# Mutating a nanobody against a pyrophosphokinase

The target is 2-amino-4-hydroxy-6-hydroxymethyldihydropteridine pyrophosphokinase.

Target sequence: MSPNRSWRHAILGLGGNLGDPRRSMAEALRALDARSDCRVVAVSRLYRTPPWGKTDQDWFFNACAEVETTLDPEALLAACLDIERAMKRVRMERWGPRTIDIDLLTFGDLNRASATLTLPHPRMTERGFVLKPLADFAADLAVEGRTVIEWLGRADVTGIEVADESVEWWRAEE

Starting nanobody, numbered sequentially along the chain: DVQLQASGGGSVQAGGSLRLSCVASQNLYDFYAMGWYRQVPGSQRERVALILLDLIYYAGSVEGRFTISRDNAKNSIYLQMNNLKPEDSAVYYCRAEGSRRYWGQGTQVTVSS

Predicted starting complex, target first:
């Protein structure tokens, strides 16, 4: 660990709906936690929502996590993208389709607007499937002038339900 | 049922090298994570090296000195340990994770000053 690098806090949103999303999302968090420059410090419960339009599509799963990192925001985004791509490269025949999305929601108090990165995430204050898990550990976090719990009170959370009451769902069992 | 056979431990002087091997009883494509852990008496097992998906991670204390690799044709993973230090002395275990988590038996590494 480099003693001259400060650890920063970032909030991630995770989602998936193909194959075994619970396992894929847990593997993604374990991959981040395995890095020398990242630590997973909080994870929400696991949530699910029904498919859009009442189709036969699979349920969407969502969670949020807080990580500590010595990476800057662009490097953290790149690390998340590496994990997404690795999920697509893993052999599918044994484990089924493996796709997940990892969004960088906040990075400390930083405001960033570039072609590749907007912080805070531009749609997080509108998304019940982000706000509801995020409130599990960051209800008092201020984003764009309101706390997460305040934004949650304004958001549509219809159909969102807890899929796992534990905040340890992401850890490997012994 | 999955069995993991770890081997290659031994005694070496500081600065020396060892190569650990772990042979799985089935195809390595059945596992999304494989790695090496070590334990000294009275302590918890600590992760040394991990292949998770196709990403590779090392503990900070071994980075640059240890290399994990896999050989799918031999159903094996390896840990090449170079520039060994007395602090690396431990029982080393391989682990694989697929539908369940599996541990190999330990192999002792002893590094003398």
């Amino acid at each position: 660990m480099s003693p001259n690098r400060s650890w920063r806090h970032a909030i991630l949103g995770l989602g998936g709906n193909l194959g075994d999303p619970r396992r894929s999302m847990a593997e993604a968090l374990r991959a981040l936690d395995a890095r020398s420059d990242c630590r997973v410090v909080a994870v929400s419960r696991l949530y699910r929502t029904p498919p859009w339009g009442k189709t036969d599509q699979d349920w969407f799963f969502n969670a949020c996590a807080e990580v500590e990192t010595t990476l800057d925001p662009e490097a953290l985004l790149a690390a998340c993208l590496d994990i997404e791509r690795a999920m697509k490269r893993v052999r599918m025949e044994r484990w089924g389709p493996r796709t997940i999305d990892i969004d960088l929601l906040t990075f400390g108090d930083l405001n960033r607007a570039s072609a590749t990165l907007t912080l805070p995430h531009p749609r997080m204050t509108e998304r019940g499937f982000v706000l509801k898990p995020l409130a599990d550990f960051a209800a008092d976090l201020a984003v764009e002038g309101r706390t997460v719990i305040e934004w949650l009170g304004r958001a549509d959370v219809t159909g969102i339900e807890v899929a796992d009451e534990s905040v340890e769902w992401w850890r490997a069992e012994e | 049922d999955v069995q993991l056979q770890a081997s290659g431990g031994g005694s070496v002087q500081a600065g020396g090298s060892l190569r650990l091997s772990c042979v799985a009883s089935q195809n390595l494509y059945d596992f999304y994570a494989m790695g090496w852990y070590r334990q000294v008496p009275g302590s918890q097992r600590e992760r040394v090296a991990l292949i998770l998906l196709d990403l590779i991670y090392y503990a900070g204390s071994v980075e640059g000195r240890f290399t994990i690799s896999r050989d799918n044709a031999k159903n094996s993973i390896y840990l090449q340990m170079n520039n060994l230090k007395p602090e690396d002395s431990a029982v080393y275990y391989c682990r694989a994770e697929g539908s369940r988590r599996y541990w190999g038996q330990g192999t002792q590494v002893t590094v003398s000053s």

All structures and outcomes here are computed predictions, untested by experiment.

Step 1. Q: Before I order L to I at position 52 with L to F at position 53, are they predicted to hurt binding? A: No, they are predicted to help greatly. In the binder's CDR2, I52 keeps the leucine's contact with target A31 but lets go of target R30. F53 still rests against target A86, M87 and V90, and also reaches E27. A broad ring plausibly covers this mostly nonpolar helical patch better, though this step cannot divide the credit. Both mutations enter the working design.

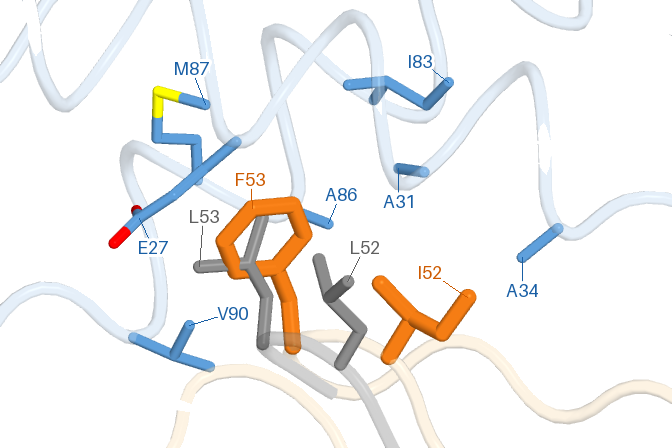
L to I at position 52 and L to F at position 53 near target E27, A31, A86, M87 and V90, with old side chains gray, new ones orange and target residues blue. The close-ups each come from a single predicted structure, whose polar contacts are dashed; the text goes by what most predictions agree on, which may be fewer bonds.

Step 2. Q: Does A to L at position 33 enhance predicted binding? A: Yes, it does. The CDR1 alanine makes no lasting contact, whereas leucine just grazes target A34. Elsewhere, the backbone of binder G98 gains a hydrogen bond to target R30, while binder F53 slips away from E27 and V90. The direct contact is small, so leucine may work by filling space and settling the neighboring loops. L33 joins the working design.

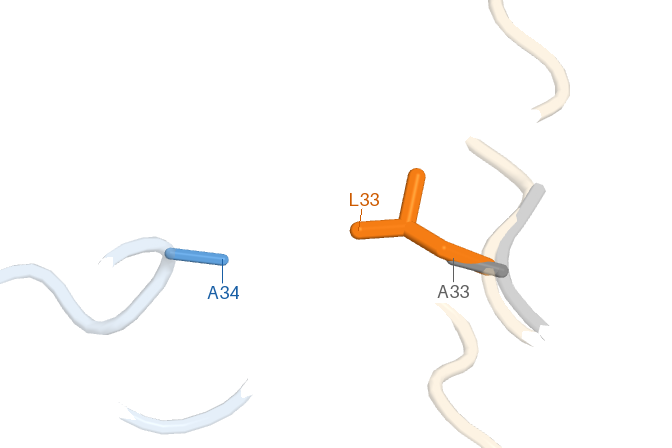
A to L at position 33, beside target A34.

Step 3. Q: With Y to D at position 29, is the binder expected to hold on as well as before? A: Yes, about as well. The CDR1 tyrosine lies against target R94, while aspartate only brushes R91 and forms no salt bridge. Binder F53 regains target V90. The tyrosine's contact seems dispensable, but the swap offers no advantage and is left behind.

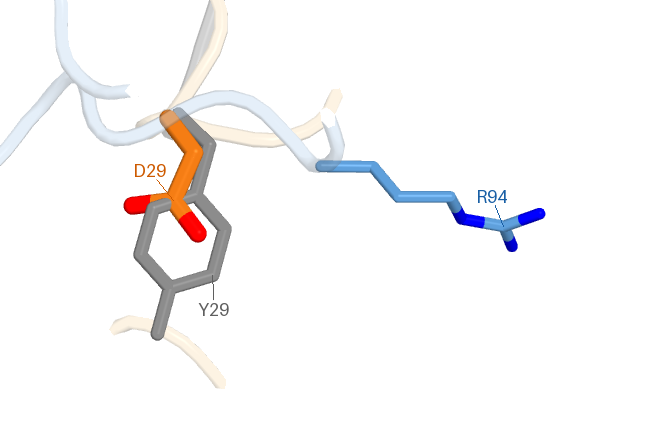
Y to D at position 29, with target R94.

Step 4. Q: Is Y to D at position 29 plus S to D at position 99 expected to keep, gain or lose binding? A: It is likely to keep it. Binder D29 again gives up target R94, this time skimming M92. In CDR3, D99 retains the serine's backbone hydrogen bond to target E173 and adds a salt bridge to R23. That brings no clear benefit, perhaps because water competes well for exposed charges. The working design is unchanged.

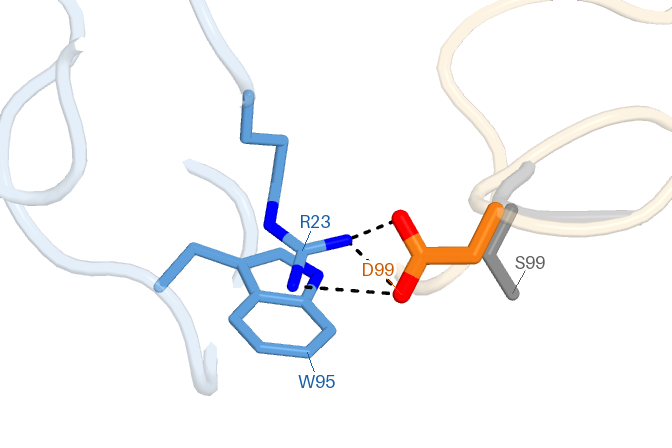
S to D at position 99, with target R23 and W95.

Step 5. Q: Are M to V at position 34 and R to K at position 100 tolerated without loss of predicted affinity? A: Yes, it is essentially unchanged. Binder position 34, in CDR1, makes no stable target contact with either side chain. In CDR3, K100 stays against target E173 but lacks the arginine's hydrogen bond to the E174 backbone, which suggests that bond matters little. Neither mutation is kept.

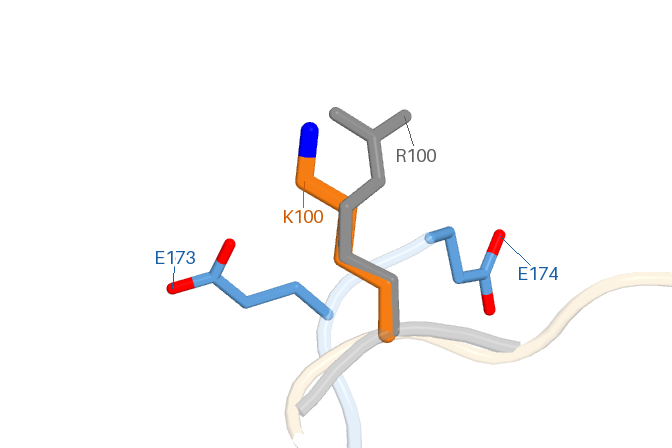
R to K at position 100, beside target E173 and E174.

Step 6. Q: What happens to predicted affinity with Y to A at position 32 and S to T at position 99? A: It holds steady. The CDR1 tyrosine touches target E27 and R30 and hydrogen bonds to the latter, while alanine keeps only E27. Binder T99 preserves the backbone bond to target E173 and leans on R23. Binder E97 now lies against target R30, and binder D30 forms a salt bridge with target R94, so new contacts may offset the missing ring. The working design stays as it is.

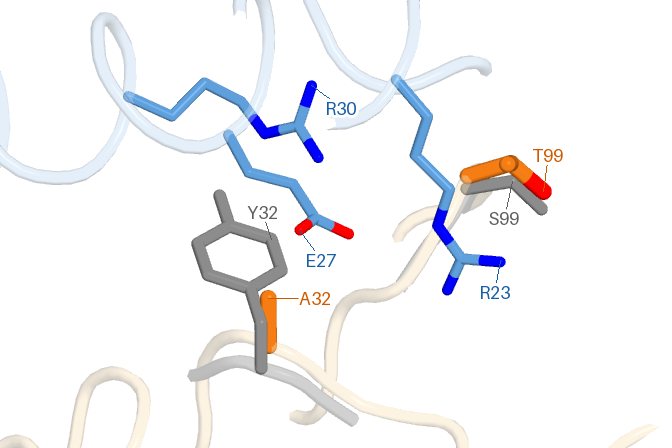
Y to A at position 32 and S to T at position 99, with target R23, E27 and R30.

Step 7. Q: Would F to L at position 53 with R to K at position 100 hurt predicted binding? A: Yes, it suffers. Binder L53 touches target A86 and M87 just as phenylalanine does, and K100 again lacks the bond to target E174. Since K100 is tolerated in step 5, the lost ring is the likelier cause. The contact partners do not explain it, but leucine may cover them less fully. The working design keeps F53 and R100.

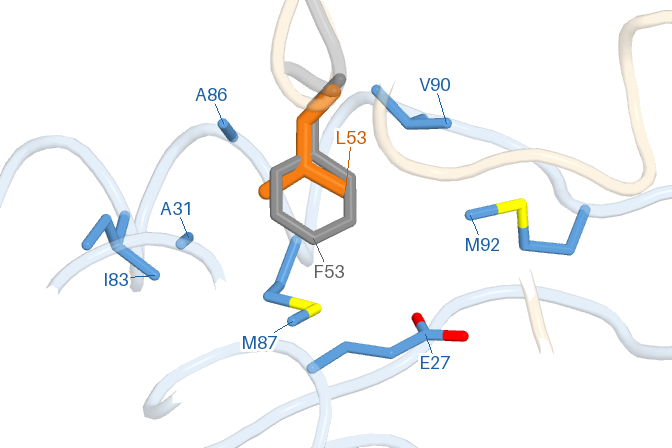
F to L at position 53, with target residues including A86, M87 and V90.

Step 8. Q: Does L to E at position 33 enhance predicted binding? A: No, it reduces it. Glutamate grazes target A34 as leucine does, and binder F53 picks up target E27, so the contacts show no obvious loss. One inference is that a charge is costly beside a nonpolar alanine, where it may shed water without finding a partner. L33 stays.

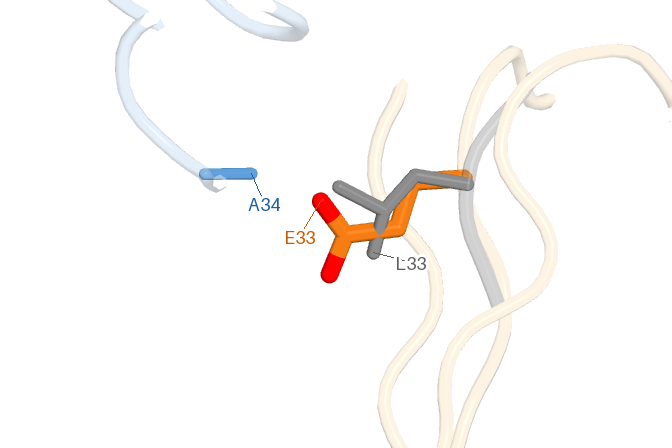
L to E at position 33, beside target A34.

Step 9. Q: With L to F at position 55 and E to W at position 97, is the binder expected to hold on as well as before? A: No, far less well. In the working design, L55 of CDR2 nestles against target D82, I83 and A86, while E97 of CDR3 forms a salt bridge with target R30 and touches A172. The variant cannot be placed reliably on the target, so its contacts are unknown. Crowding by either ring or loss of the salt bridge could be responsible. Both mutations are dropped.

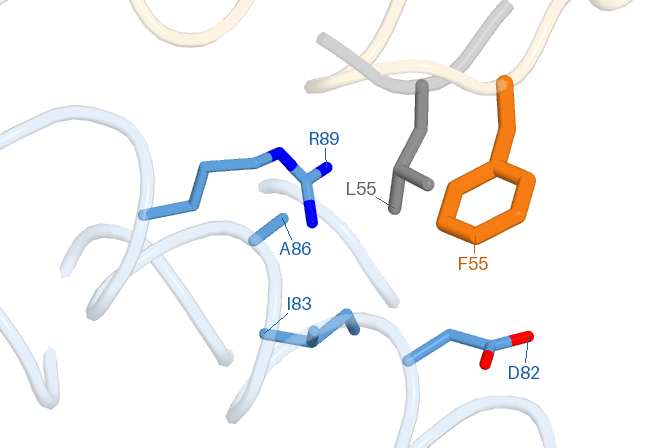
L to F at position 55, with target D82, I83, A86 and R89.

Step 10. Q: Should Y to F at position 29 plus L to K at position 55 be expected to keep, gain or lose binding? A: It is likely to lose a great deal. Binder F29 leaves target R94 and only skims V90. Binder K55 gains a salt bridge with target D82 but abandons I83 and A86. Position 29 tolerates a more drastic change in step 3, so lysine is the main suspect: a charge pair seems a poor trade for the leucine's nonpolar contacts. Neither mutation is adopted.

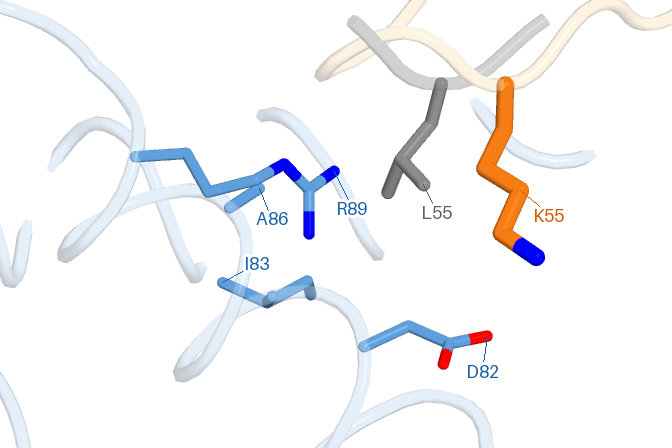
L to K at position 55, with target D82, I83, A86 and R89.

Step 11. Q: Are F to L at position 53 and L to I at position 55 tolerated without loss of predicted affinity? A: No, it drops sharply. Binder L53 meets target A86, M87 and V90, and I55 keeps all the leucine's partners, so the contacts do not account for the drop. It is larger than in step 7, which also has L53. That hints that shape matters at position 55, where isoleucine branches closer to the backbone than leucine. The working design stands.

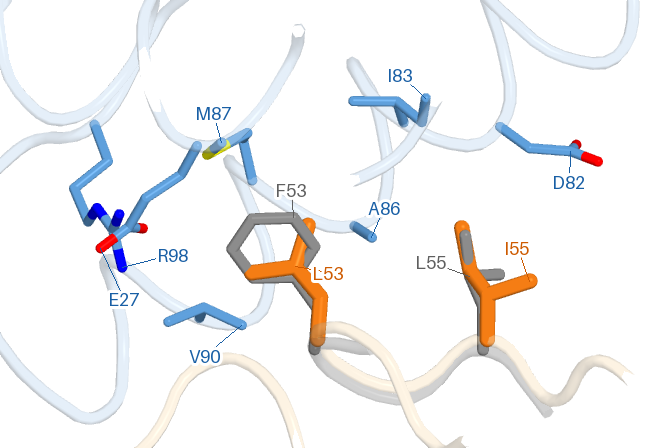
F to L at position 53 and L to I at position 55, with target residues including D82, I83, A86 and M87.

Step 12. Q: What happens to predicted affinity with Y to E at position 32 and R to S at position 100? A: It stays about level. Binder E32 replaces the tyrosine's hydrogen bond to target R30 with a salt bridge, but sits near the like charge of target E27, and the effects may cancel. Binder S100 loses the bond to target E174 and only brushes A172 and E173. Both positions again look permissive, and neither mutation is carried forward.

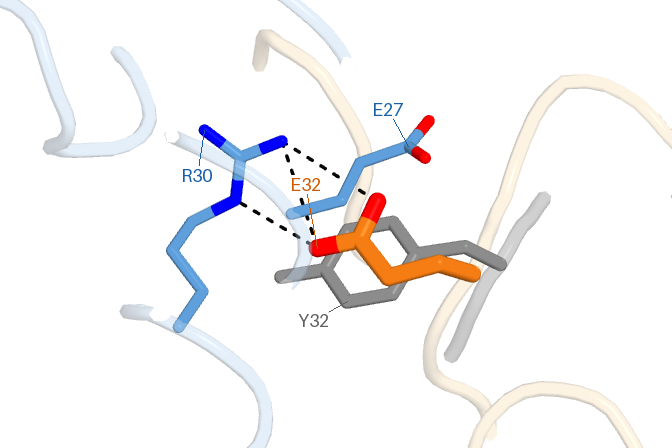
Y to E at position 32, with target E27 and R30.

Step 13. Q: Before I order F to L at position 53 with L to S at position 55, are they predicted to hurt binding? A: Yes, severely. Binder L53 touches target I83, A86 and M87, but the small, polar S55 loses its hold on the target altogether. New contacts, from binder N27 to target R94 and binder Y29 to target E93, do not make up for this. The loss exceeds that of step 7, suggesting that position 55 needs nonpolar bulk. Both mutations are discarded.

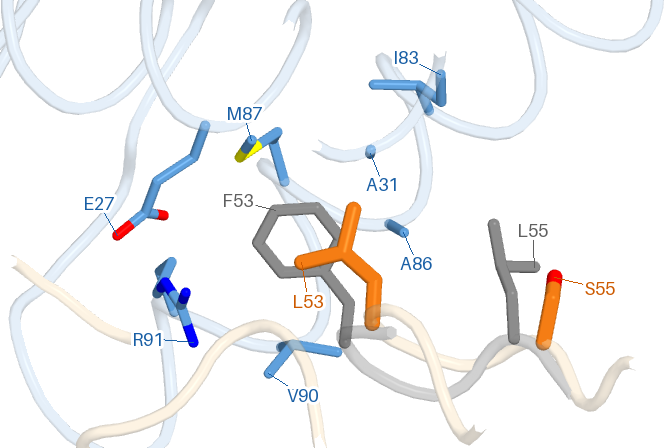
F to L at position 53 and L to S at position 55, with target residues including I83, A86 and M87.

Step 14. Q: Does L to N at position 50 enhance predicted binding? A: No, it weakens it. Both side chains at this CDR2 position make only glancing contact with target A34, so the contacts offer little explanation. As with position 33, a polar group may be unwelcome near that alanine, or the leucine may help support the binder's own loops. L50 remains.

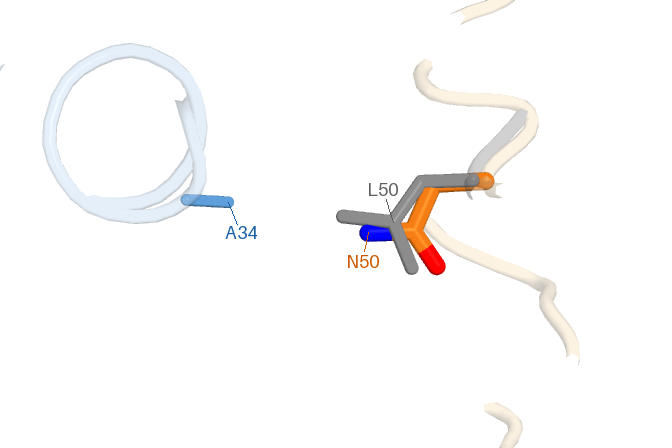
L to N at position 50, beside target A34.

Step 15. Q: With Y to T at position 29 and Y to E at position 57, is the binder expected to hold on as well as before? A: No, it is predicted to fare much worse. In the working design, Y29 rests on target R94 and Y57 of CDR2 on target R35. The variant has no dependable bound arrangement to inspect. Given the earlier tolerance at position 29, suspicion falls on E57: despite its complementary charge, it may not replace a flat ring lying along an arginine. Neither mutation is kept.

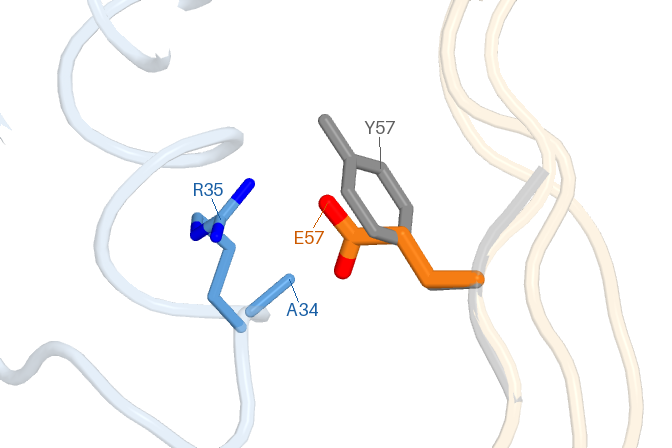
Y to E at position 57, laid onto the earlier design's pose, with target A34 and R35.

Step 16. Q: Is L to D at position 33 expected to keep, gain or lose binding? A: It is likely to lose heavily. Aspartate gives up the leucine's light touch on target A34. The backbone hydrogen bonds from binder G98 to target R30 and binder S99 to target E173 also vanish. Aspartate holds its charge closer to the backbone than glutamate does, which may disturb neighboring CDR3 and explain the larger penalty than in step 8. L33 is retained.

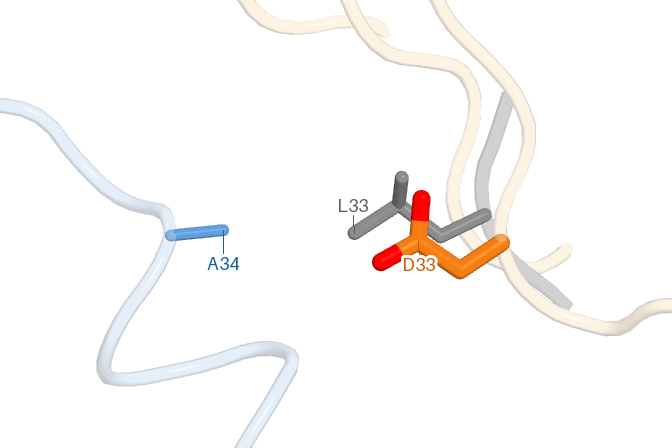
L to D at position 33, beside target A34.

The best design overall is the working design from step 2, carrying L33, I52 and F53. It is predicted to bind far better than the start, though its modelled interface is only moderately confident.

Final sequence: DVQLQASGGGSVQAGGSLRLSCVASQNLYDFYLMGWYRQVPGSQRERVALIIFDLIYYAGSVEGRFTISRDNAKNSIYLQMNNLKPEDSAVYYCRAEGSRRYWGQGTQVTVSS

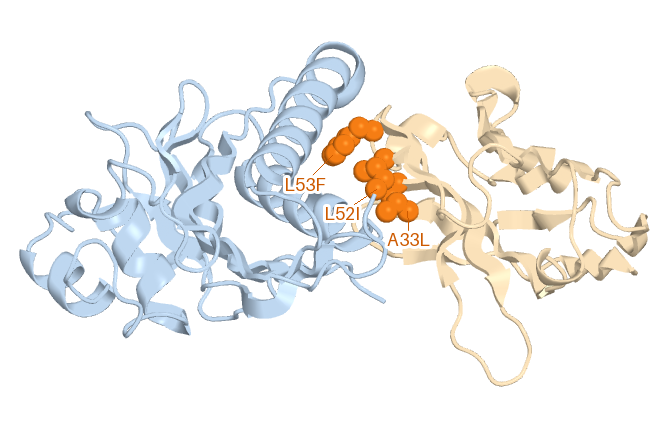
The final complex, with the target pale blue, the binder pale orange and the side chains that differ from the start as orange spheres.

What does this target want from a binder? The predictions favor well-fitted nonpolar side chains against its helices: an aromatic ring at binder position 53 over target A86 and M87, and leucine at 55 against D82, I83 and A86. Every variant that changes L55 does far worse, although each carries a second mutation. Leucines are also favored at binder positions 33 and 50, near target A34. I52 beside target A31 belongs to the best design but is never tested alone.

Around that core, the predictions support keeping binder Y57 on target R35 and binder E97 paired with target R30, though the evidence comes from double mutants. Binder D54's salt bridge to target R89 and the hold of binder R101 on target E173 and E174 go untested. Binder positions 29, 32, 34, 99 and 100 accept substitutions with little predicted effect. The things to avoid are acids at 33, a polar residue at 50, loss of the ring at 53, and trading nonpolar contact for a salt bridge at 55.